User: How does this antibody Fv sit on its target, a DUF3553 domain-containing protein from Bacillota?

Target: MLDHTEIKKGDRVRHRLFGKGTVTDTLSLGDDTVVTIEFDSGVTKKLCVVVSDLEYADDMPEQKNS

Starting design: VH: QVQLVQSGAEVKKPGSSVKVSCKASGGTFDDEIDHWVRQAPGQGLEYLGYIFTEYGYANYNEKFKGRVTITADKSTSTAYMELSSLRSEDTAVYYCARLNDFDDATDRGYWGQGTMVTVSS VL: DVVMTQSPLSLPVTLGQPASISCRSSQSLVKSDGDTDLYWFQQRPGQSPRRLIYKVSKRDSGVPDRFSGSGSGTDFTLKISRVEAEDVGVYYCMQGAKGTPTFGQGTKLEIK

A model of the two together, with the target as the first chain:
Amino acid sequence: MLDHTEIKKGDRVRHRLFGKGTVTDTLSLGDDTVVTIEFDSGVTKKLCVVVSDLEYADDMPEQKNS
Amino acid sequence: QVQLVQSGAEVKKPGSSVKVSCKASGGTFDDEIDHWVRQAPGQGLEYLGYIFTEYGYANYNEKFKGRVTITADKSTSTAYMELSSLRSEDTAVYYCARLNDFDDATDRGYWGQGTMVTVSS
Amino acid sequence: DVVMTQSPLSLPVTLGQPASISCRSSQSLVKSDGDTDLYWFQQRPGQSPRRLIYKVSKRDSGVPDRFSGSGSGTDFTLKISRVEAEDVGVYYCMQGAKGTPTFGQGTKLEIK
Repeated sequence: MLDHTEIKKGDRVRHRLFGKGTVTDTLSLGDDTVVTIEFDSGVTKKLCVVVSDLEYADDMPEQKNS
Repeated sequence: QVQLVQSGAEVKKPGSSVKVSCKASGGTFDDEIDHWVRQAPGQGLEYLGYIFTEYGYANYNEKFKGRVTITADKSTSTAYMELSSLRSEDTAVYYCARLNDFDDATDRGYWGQGTMVTVSS
Repeated sequence: DVVMTQSPLSLPVTLGQPASISCRSSQSLVKSDGDTDLYWFQQRPGQSPRRLIYKVSKRDSGVPDRFSGSGSGTDFTLKISRVEAEDVGVYYCMQGAKGTPTFGQGTKLEIK
């Protein structure tokens, strides 16, 4: 399971709605961590780890073809 | 250019509540983290909490948990901080702020102009 | 909570001379990826704070290059290479790396 205290820049993650992406930054805020994720789709999102249903992914980042 | 514009000064009695607004103007409101910080007269900065405007998810400094509520209204691009059970030591300037540490060209760590809340009998 | 301690609390400086402000944390601010969310803010008299430095040493856009940040672990420094009249104000460090964000007490910079 994804650990909000150990997630770091460079981690590959998966979101049910946004697909796979790479963590590009993190910010600790109290009992939670906010991550910036660049999804392979080209969308960038800030997500609160504790409430966002993120999972680690085992893949390499895809080259964006946009 | 993004501006954070806060509601005007308030004078309150002990035991009452205050609700301060923070409107994002000329920029984005959704998918942002709005932070709230206060500064008592002649004192330093004290963190209150934040809200993720996209989710309406808020988190608070434990010192204020139970008295502070932070909300967002996407339809008006406005965040709100409400502090209840006011005491004289809650007299302070209250700020909303975008404290992002991400390299976003449109986010320069802007703070609202501040809202003075005075609690006196 | 992480306690942030600044020194000095009052810093009178001659125009054109360097200034240095120390900020120490009660515990290491290094995250697992090696980043450190340590910020410096400037509050000019009568104004809202503004961010000067993020991630220890990165200047915000529009911040003069006479401002520099450094440090690691628990010890951090803001330097002003040549103090100018507009630098008068209070400087705060803040950590966002461990738990609830916390600020130092502030350092009041004044011109002698």

Expert: Every structure and outcome here is a prediction, with no binding measurements behind it. H: and L: mark the heavy and light chains, unprefixed residues are the target's, and numbering is sequential along each chain.

The heavy chain covers Leu29, Val34 and the Lys46 to Cys48 strand, with H:Phe102 against Asp25 and Lys46. The light chain meets Lys8, Lys9, Thr26, Ser28 and Gly30.

User: What comes of H:p.Arg108Gly, L:p.Ser32Phe and L:p.Gly96Ala? The arginine has no steady contact, the serine grazes Glu6 to Lys8, and the glycine brushes Leu27 and Ser28.

Expert: The modelled interface improves, making this mutant the running best. L:Phe32 rests against Glu6 and Lys8, L:Ala96 skims Ser28 and Leu29, and H:Gly108 stays clear. H:Asp103 gains a salt bridge to Lys9. Extra packing may help, but no swap is isolated.

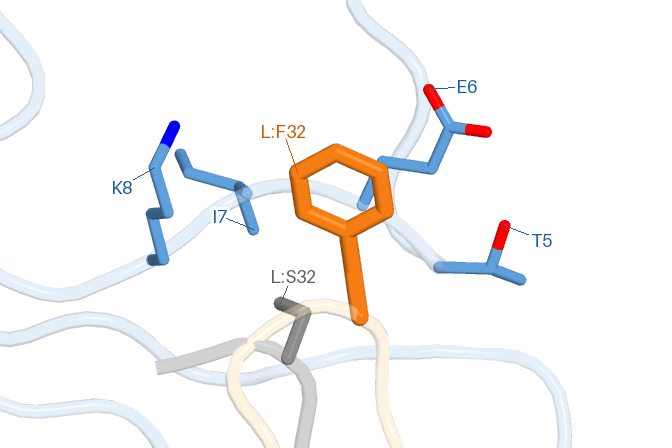
L:p.Ser32Phe near Glu6 and Lys8, with the old side chain gray, the new one orange and target residues blue. Dashes in these pictures mark polar contacts in a single prediction; the text counts only contacts that most of the models share.

User: And H:p.Ile33Thr, H:p.Tyr55Arg and L:p.Asp37Ser? The isoleucine covers Leu29 and Val34, the tyrosine meets Leu47, and the aspartate grazes Leu27 and Ser28.

Expert: This mutant is less likely to bind, by the model. Its placement is uncertain, so new contacts are unknown; weaker hydrophobic packing is one possibility.

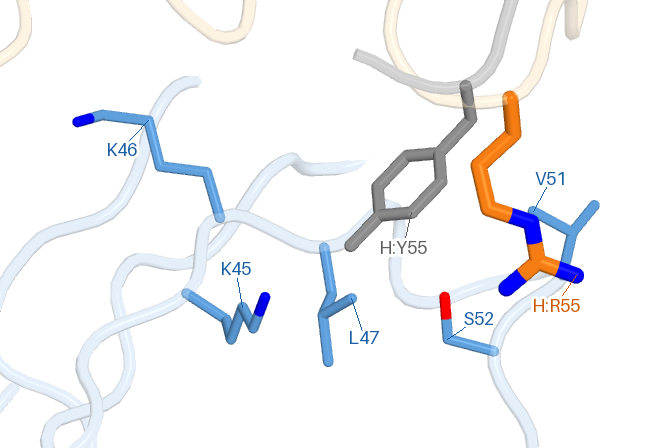
H:p.Tyr55Arg beside Leu47, Val51 and Ser52.

User: H:Phe52 lies across Val34 and Lys46 to Cys48, and H:Tyr57 touches Val51. What about H:p.Phe52Asp with H:p.Tyr57Asn?

Expert: The modelled interaction gets weaker, and no reliable arrangement emerges. Small polar groups probably cannot replace rings on this largely nonpolar patch.

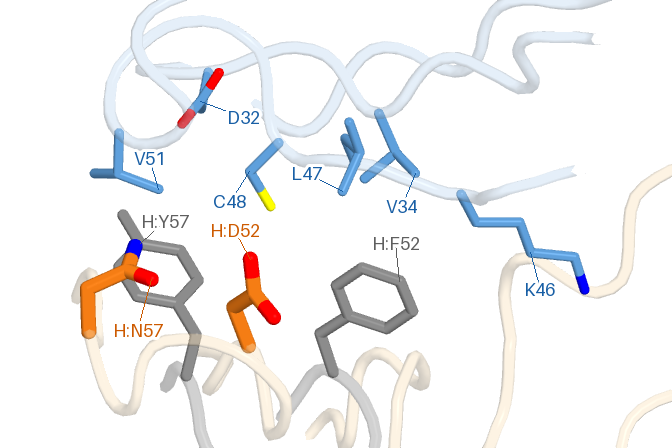
H:p.Phe52Asp and H:p.Tyr57Asn near Val34, Cys48 and Val51.

User: How about H:p.Asp31Pro, H:p.Tyr50Arg and H:p.Phe102Trp? The aspartate's backbone hydrogen-bonds to Lys46, the tyrosine meets Leu29, and the phenylalanine spans Asp25 to Leu27, Val34 and Lys46.

Expert: The modelled interface deteriorates, leaving no trustworthy contacts. Proline's rigidity, a charge beside Leu29 or the larger ring could each be responsible.

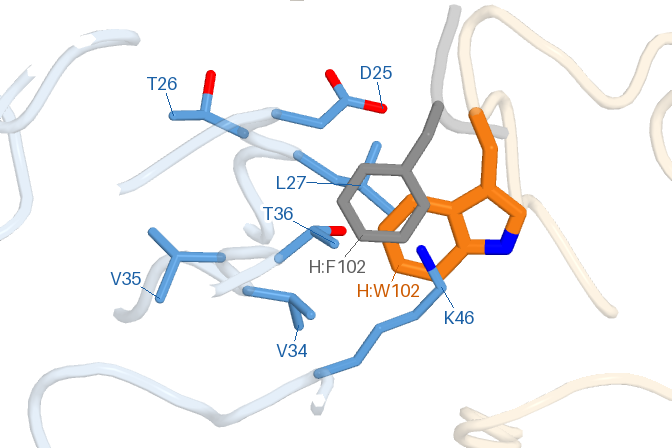
H:p.Phe102Trp among Asp25, Leu27, Val34 and Lys46.

User: H:Asn100 touches Leu27, and L:Phe32 touches Glu6 and Lys8. What do H:p.Asn100Thr and L:p.Phe32Ser do?

Expert: The modelled interaction is about the same, so neither is kept. Threonine still meets Leu27, while serine only brushes Glu6 and Lys8. The ring seems dispensable, unless other changes compensate, such as a regained salt bridge from H:Glu32 to Lys46.

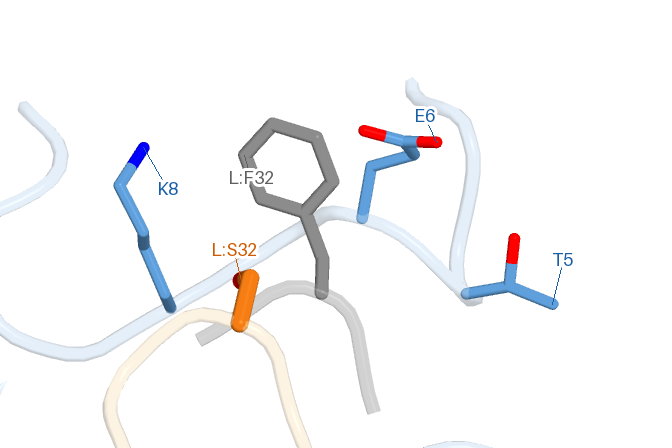
L:p.Phe32Ser beside Glu6 and Lys8.

User: What of H:p.Asp103His with L:p.Phe32Trp? The aspartate pairs with Lys9 and hydrogen-bonds through its backbone to Asp25; the phenylalanine covers Glu6 and Lys8.

Expert: By the model, binding is less likely, and the pose is unresolved. Losing the salt bridge or crowding the Glu6 loop might explain it.

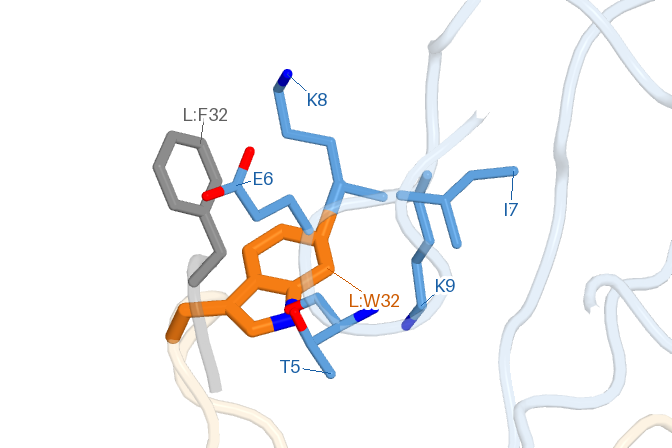
L:p.Phe32Trp along Thr5 to Lys9.

User: H:Glu32 has no steady partner in the running best, and H:Tyr55 leans on Leu47. What follows from H:p.Glu32Gln and H:p.Tyr55Gln?

Expert: The modelled interaction gets stronger, and both swaps join the running best. H:Gln55 keeps the Leu47 contact and adds hydrogen bonds to Ser52 and the Cys48 backbone, while H:Gln32 stays unengaged. Elsewhere, H:Tyr50 bonds to the target's Asp31. Glutamine's flexible amide plausibly suits the polar groups bordering Leu47, though the swaps are not separated.

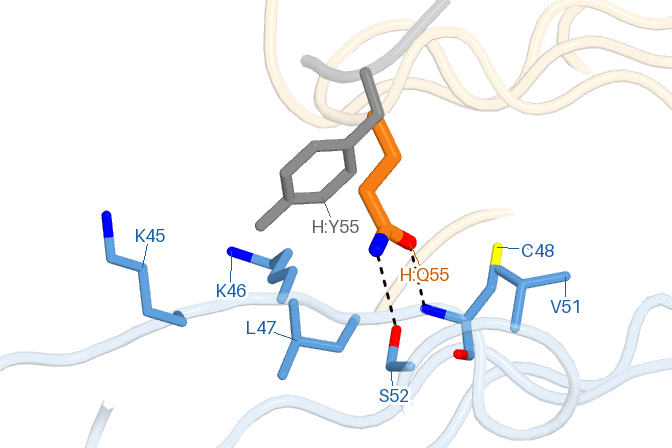
H:p.Tyr55Gln beside Leu47, Cys48 and Ser52.

User: And H:p.Asp101Phe with H:p.Phe102Trp? The aspartate skims Leu27; the phenylalanine contacts Asp25, Leu27, Val34 and Lys46.

Expert: Here the modelled interface deteriorates. H:Phe101 settles against Leu27 and tryptophan keeps the old ring's partners, but H:Asn100 loses its hold on Leu27 and Ser28. The added bulk may displace neighbours.

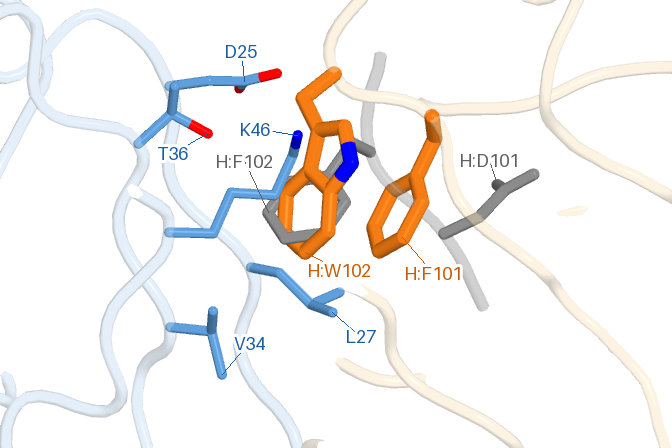
H:p.Phe102Trp and H:p.Asp101Phe near Leu27, Val34 and Lys46.

User: What about H:p.Tyr50Phe, H:p.Asn100Asp and H:p.Asp103Leu? The tyrosine engages Leu29 and Asp31, the asparagine Leu27 and Ser28, and the aspartate Lys9 and Asp25.

Expert: This mutant is far less likely to bind, by the model, and cannot be placed reliably. It removes the hydroxyl that bonds to Asp31 and the charge that pairs with Lys9, perhaps too much together.

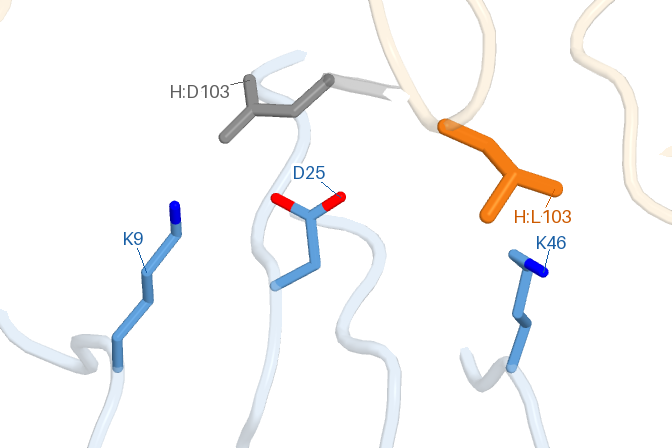
H:p.Asp103Leu near Lys9 and Asp25, laid onto the earlier design's pose.

User: With H:Tyr57 against Val51 and H:Asp103 at Lys9 and Asp25, how do H:p.Tyr57Pro and H:p.Asp103Tyr fare?

Expert: The modelled interaction gets much weaker, with no dependable structure. Proline may distort the second heavy-chain loop, and tyrosine cannot form the salt bridge.

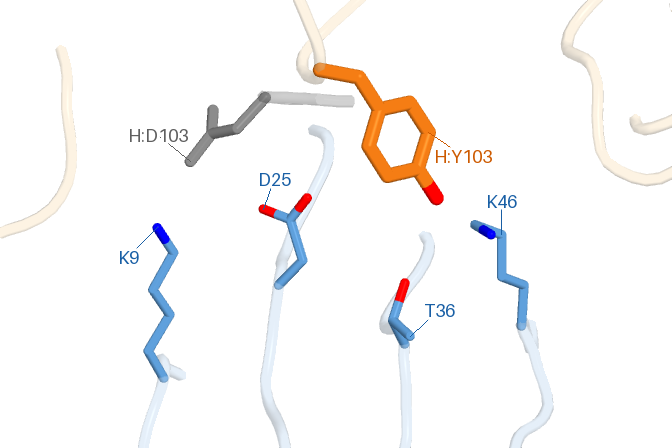
H:p.Asp103Tyr near Lys9 and Asp25, overlaid on the earlier design's pose.

User: Consider H:p.Phe52Tyr, L:p.Phe32Arg and L:p.Gly99Ile. H:Phe52 covers Val34 and Lys46 to Cys48, L:Phe32 meets Glu6 and Lys8, and the glycine shares backbone hydrogen bonds with Gly30 and Asp31.

Expert: The modelled interface deteriorates sharply. Tyrosine bonds to the Lys46 backbone but leaves Val34 and Leu47. Arginine pairs with Glu6 while approaching the positive Lys8, and isoleucine loses the Gly30 bond. The new polar contacts apparently cannot repay the lost fit.

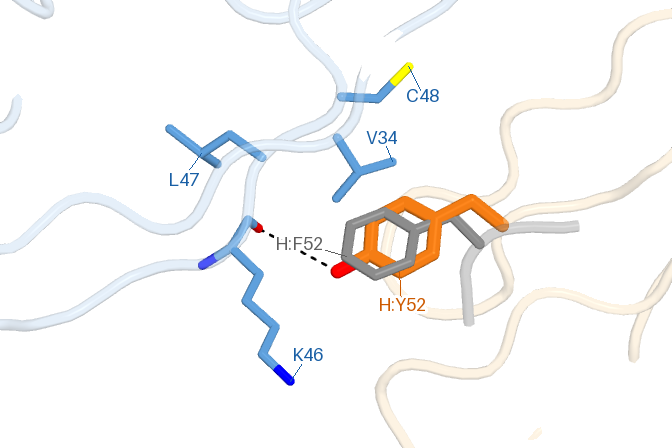
H:p.Phe52Tyr by Val34 and Lys46 to Cys48.

User: H:Asp101 grazes Leu27, and L:Asp33 grazes Lys8 and Thr26. What happens with H:p.Asp101Thr and L:p.Asp33Asn?

Expert: Binding is more likely, by the model, and this becomes the running best. Asparagine sits closer against Lys8, threonine still only skims Leu27, and H:Asp103 loses its bonds to Lys9 and Asp25. The contacts do not clearly explain the gain; shedding negative charge near an acidic target may help.

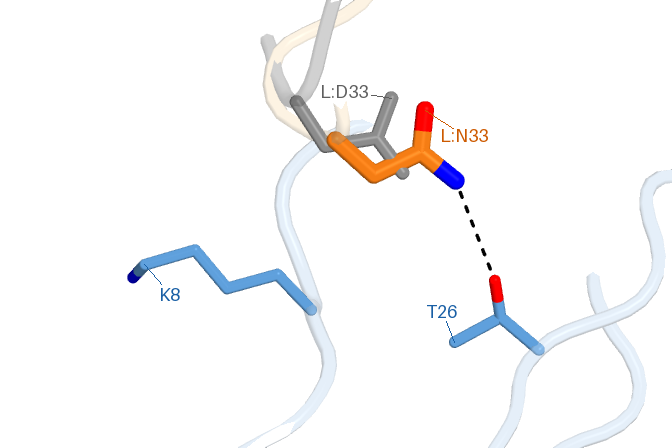
L:p.Asp33Asn beside Lys8 and Thr26.

User: And H:p.Thr101Trp, H:p.Phe102Leu and L:p.Asp37His? The threonine brushes Leu27, the phenylalanine spans Asp25 to Leu27, Val34 and Lys46, and the aspartate touches Ser28.

Expert: A much weaker modelled interaction results. Tryptophan reaches Leu27 and Leu29, and histidine bonds to the Ser28 backbone, but leucine retains only Leu27 and Lys46. Losing the flat ring's broad coverage is a likely cost.

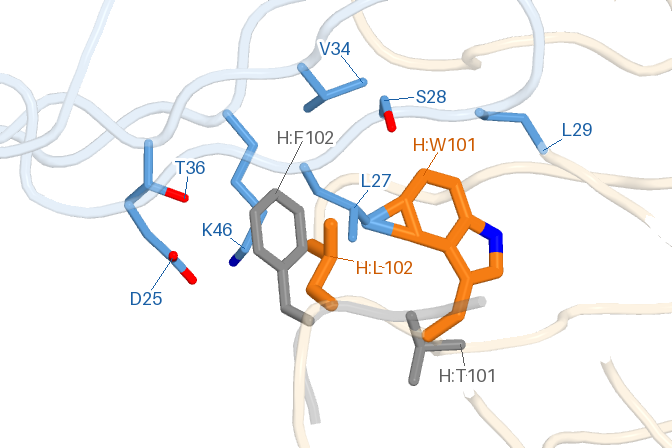
H:p.Phe102Leu and H:p.Thr101Trp among Leu27, Leu29, Val34 and Lys46.

User: What about H:p.Phe102Asp in that same patch, with L:p.Phe32Arg, where the ring now touches Glu6?

Expert: The model makes this mutant far less likely to bind. Aspartate forms a salt bridge with Lys46 and arginine with Glu6, yet the aspartate abandons Leu27 and Val34 and crowds the negative Asp25. Charge pairing seems a poor substitute for packing here.

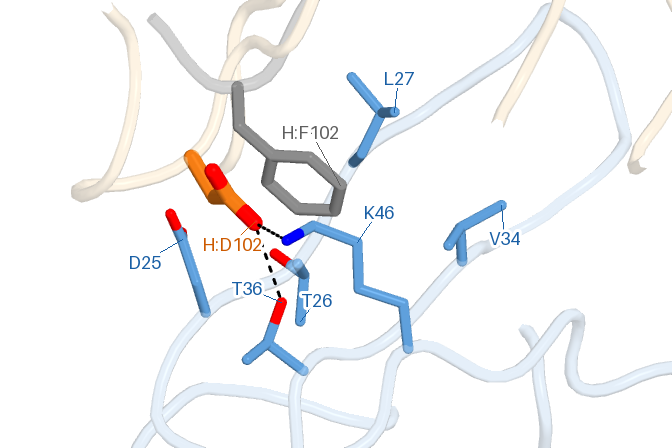
H:p.Phe102Asp near Asp25, Leu27 and Lys46.

User: H:Gln55 engages Leu47, Cys48 and Ser52, and the L:Ala96 backbone bonds to Ser28 and Gly30. What do H:p.Gln55Tyr and L:p.Ala96Ser do?

Expert: The modelled interface deteriorates greatly. Serine still bonds to both partners, whereas tyrosine keeps only Leu47. This again suggests that glutamine's hydrogen bonds matter, although serine could share the blame.

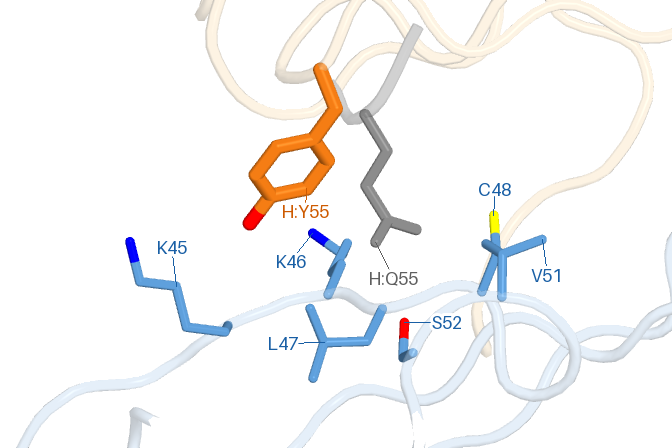
H:p.Gln55Tyr beside Leu47, Cys48 and Ser52.

User: How about H:p.Ile33Val, H:p.Asn100Thr and L:p.Ala97Val? The isoleucine meets Leu29, the asparagine touches Leu27 and bonds to Ser28, and the alanine skims Ser28 and Gly30.

Expert: The modelled interaction gets stronger, and all three enter the running best. Their contacts persist, except for the Ser28 bond. Elsewhere, L:Asn33 bonds to the Thr5 backbone and the H:Asp103 backbone bonds to Asp25 again. A subtle reseating may be responsible, but the contacts single out no swap.

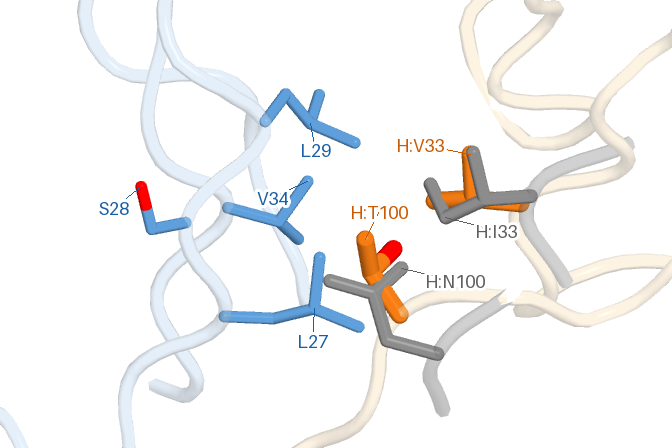
H:p.Ile33Val and H:p.Asn100Thr near Leu27, Ser28 and Leu29.

User: H:Asp104 lies near the like-charged Asp25, L:Asp37 touches Ser28, and L:Pro101 grazes Leu29. What of H:p.Asp104Ser, L:p.Asp37Glu and L:p.Pro101Leu?

Expert: The modelled interface holds roughly level, so the running best stands. Serine hydrogen-bonds to Asp25, glutamate stays on Ser28, and leucine brushes Leu29 and Gly30. Any relief from repulsion may be offset by losses such as the bond between L:Ala96 and Gly30.

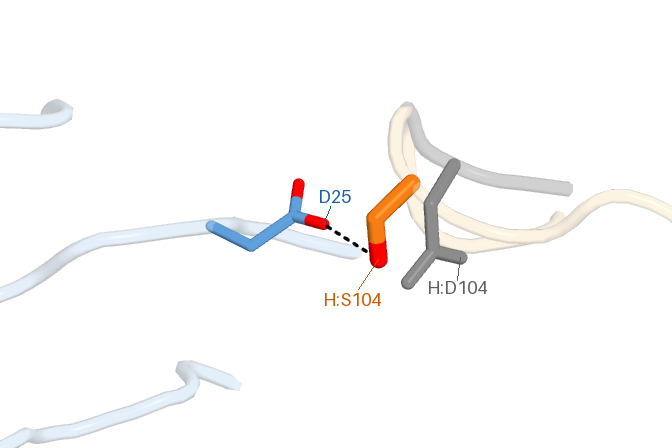
H:p.Asp104Ser beside Asp25.

User: And H:p.Asp34Leu with L:p.Asp37Glu? The first aspartate has no lasting target contact; the second rests on Ser28.

Expert: Binding becomes less likely, by the model. Leucine makes no steady contact and glutamate keeps Ser28, so the contacts explain little. Since the same glutamate appears in a neutral mutant, an indirect effect of leucine is plausible.

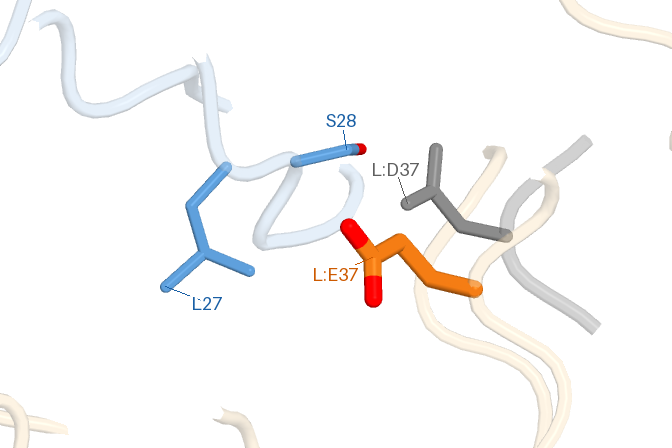
L:p.Asp37Glu beside Leu27 and Ser28.

User: Which design comes out best overall?

Expert: The mutant that adds H:p.Ile33Val, H:p.Asn100Thr and L:p.Ala97Val, which the model finds far more likely to bind than the start. It also carries H:p.Glu32Gln, H:p.Tyr55Gln, H:p.Asp101Thr, H:p.Arg108Gly, L:p.Ser32Phe, L:p.Asp33Asn and L:p.Gly96Ala.

Final design: VH: QVQLVQSGAEVKKPGSSVKVSCKASGGTFDDQVDHWVRQAPGQGLEYLGYIFTEQGYANYNEKFKGRVTITADKSTSTAYMELSSLRSEDTAVYYCARLTTFDDATDGGYWGQGTMVTVSS VL: DVVMTQSPLSLPVTLGQPASISCRSSQSLVKFNGDTDLYWFQQRPGQSPRRLIYKVSKRDSGVPDRFSGSGSGTDFTLKISRVEAEDVGVYYCMQAVKGTPTFGQGTKLEIK

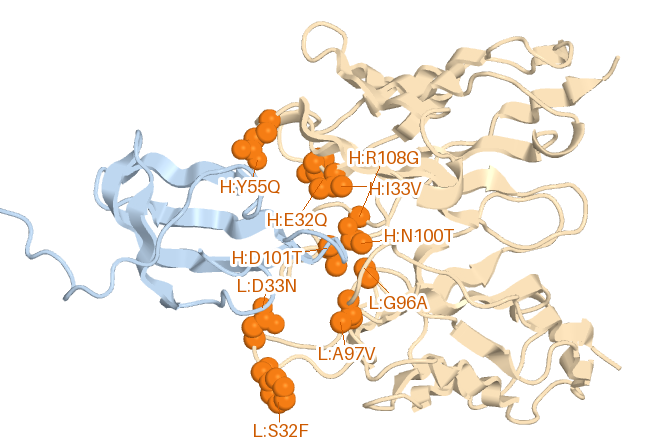
The final complex, with the target pale blue, the binder pale orange and side chains that differ from the start as orange spheres.

User: What does this target want from a binder?

Expert: The predictions favor phenylalanine at H:52 and H:102, covering the strand surface around Leu27, Val34 and Lys46, with compact H:Val33 and H:Thr100 against Leu29 and Leu27. Around that core, they favor H:Gln55 bonding to Cys48 and Ser52, H:Tyr50 at Leu29 and Asp31, H:Tyr57 on Val51, H:Asp103 near Lys9 and neutral L:Asn33 along the Thr5 loop. Small L:Ala96 and L:Gly99 supply backbone bonds around Gly30.

Because the swaps come in groups, each preference is an inference. Still, the predictions argue against replacing either core phenylalanine or H:Asp103, putting large rings at H:101 or arginine at L:32, and trading broad packing for a salt bridge.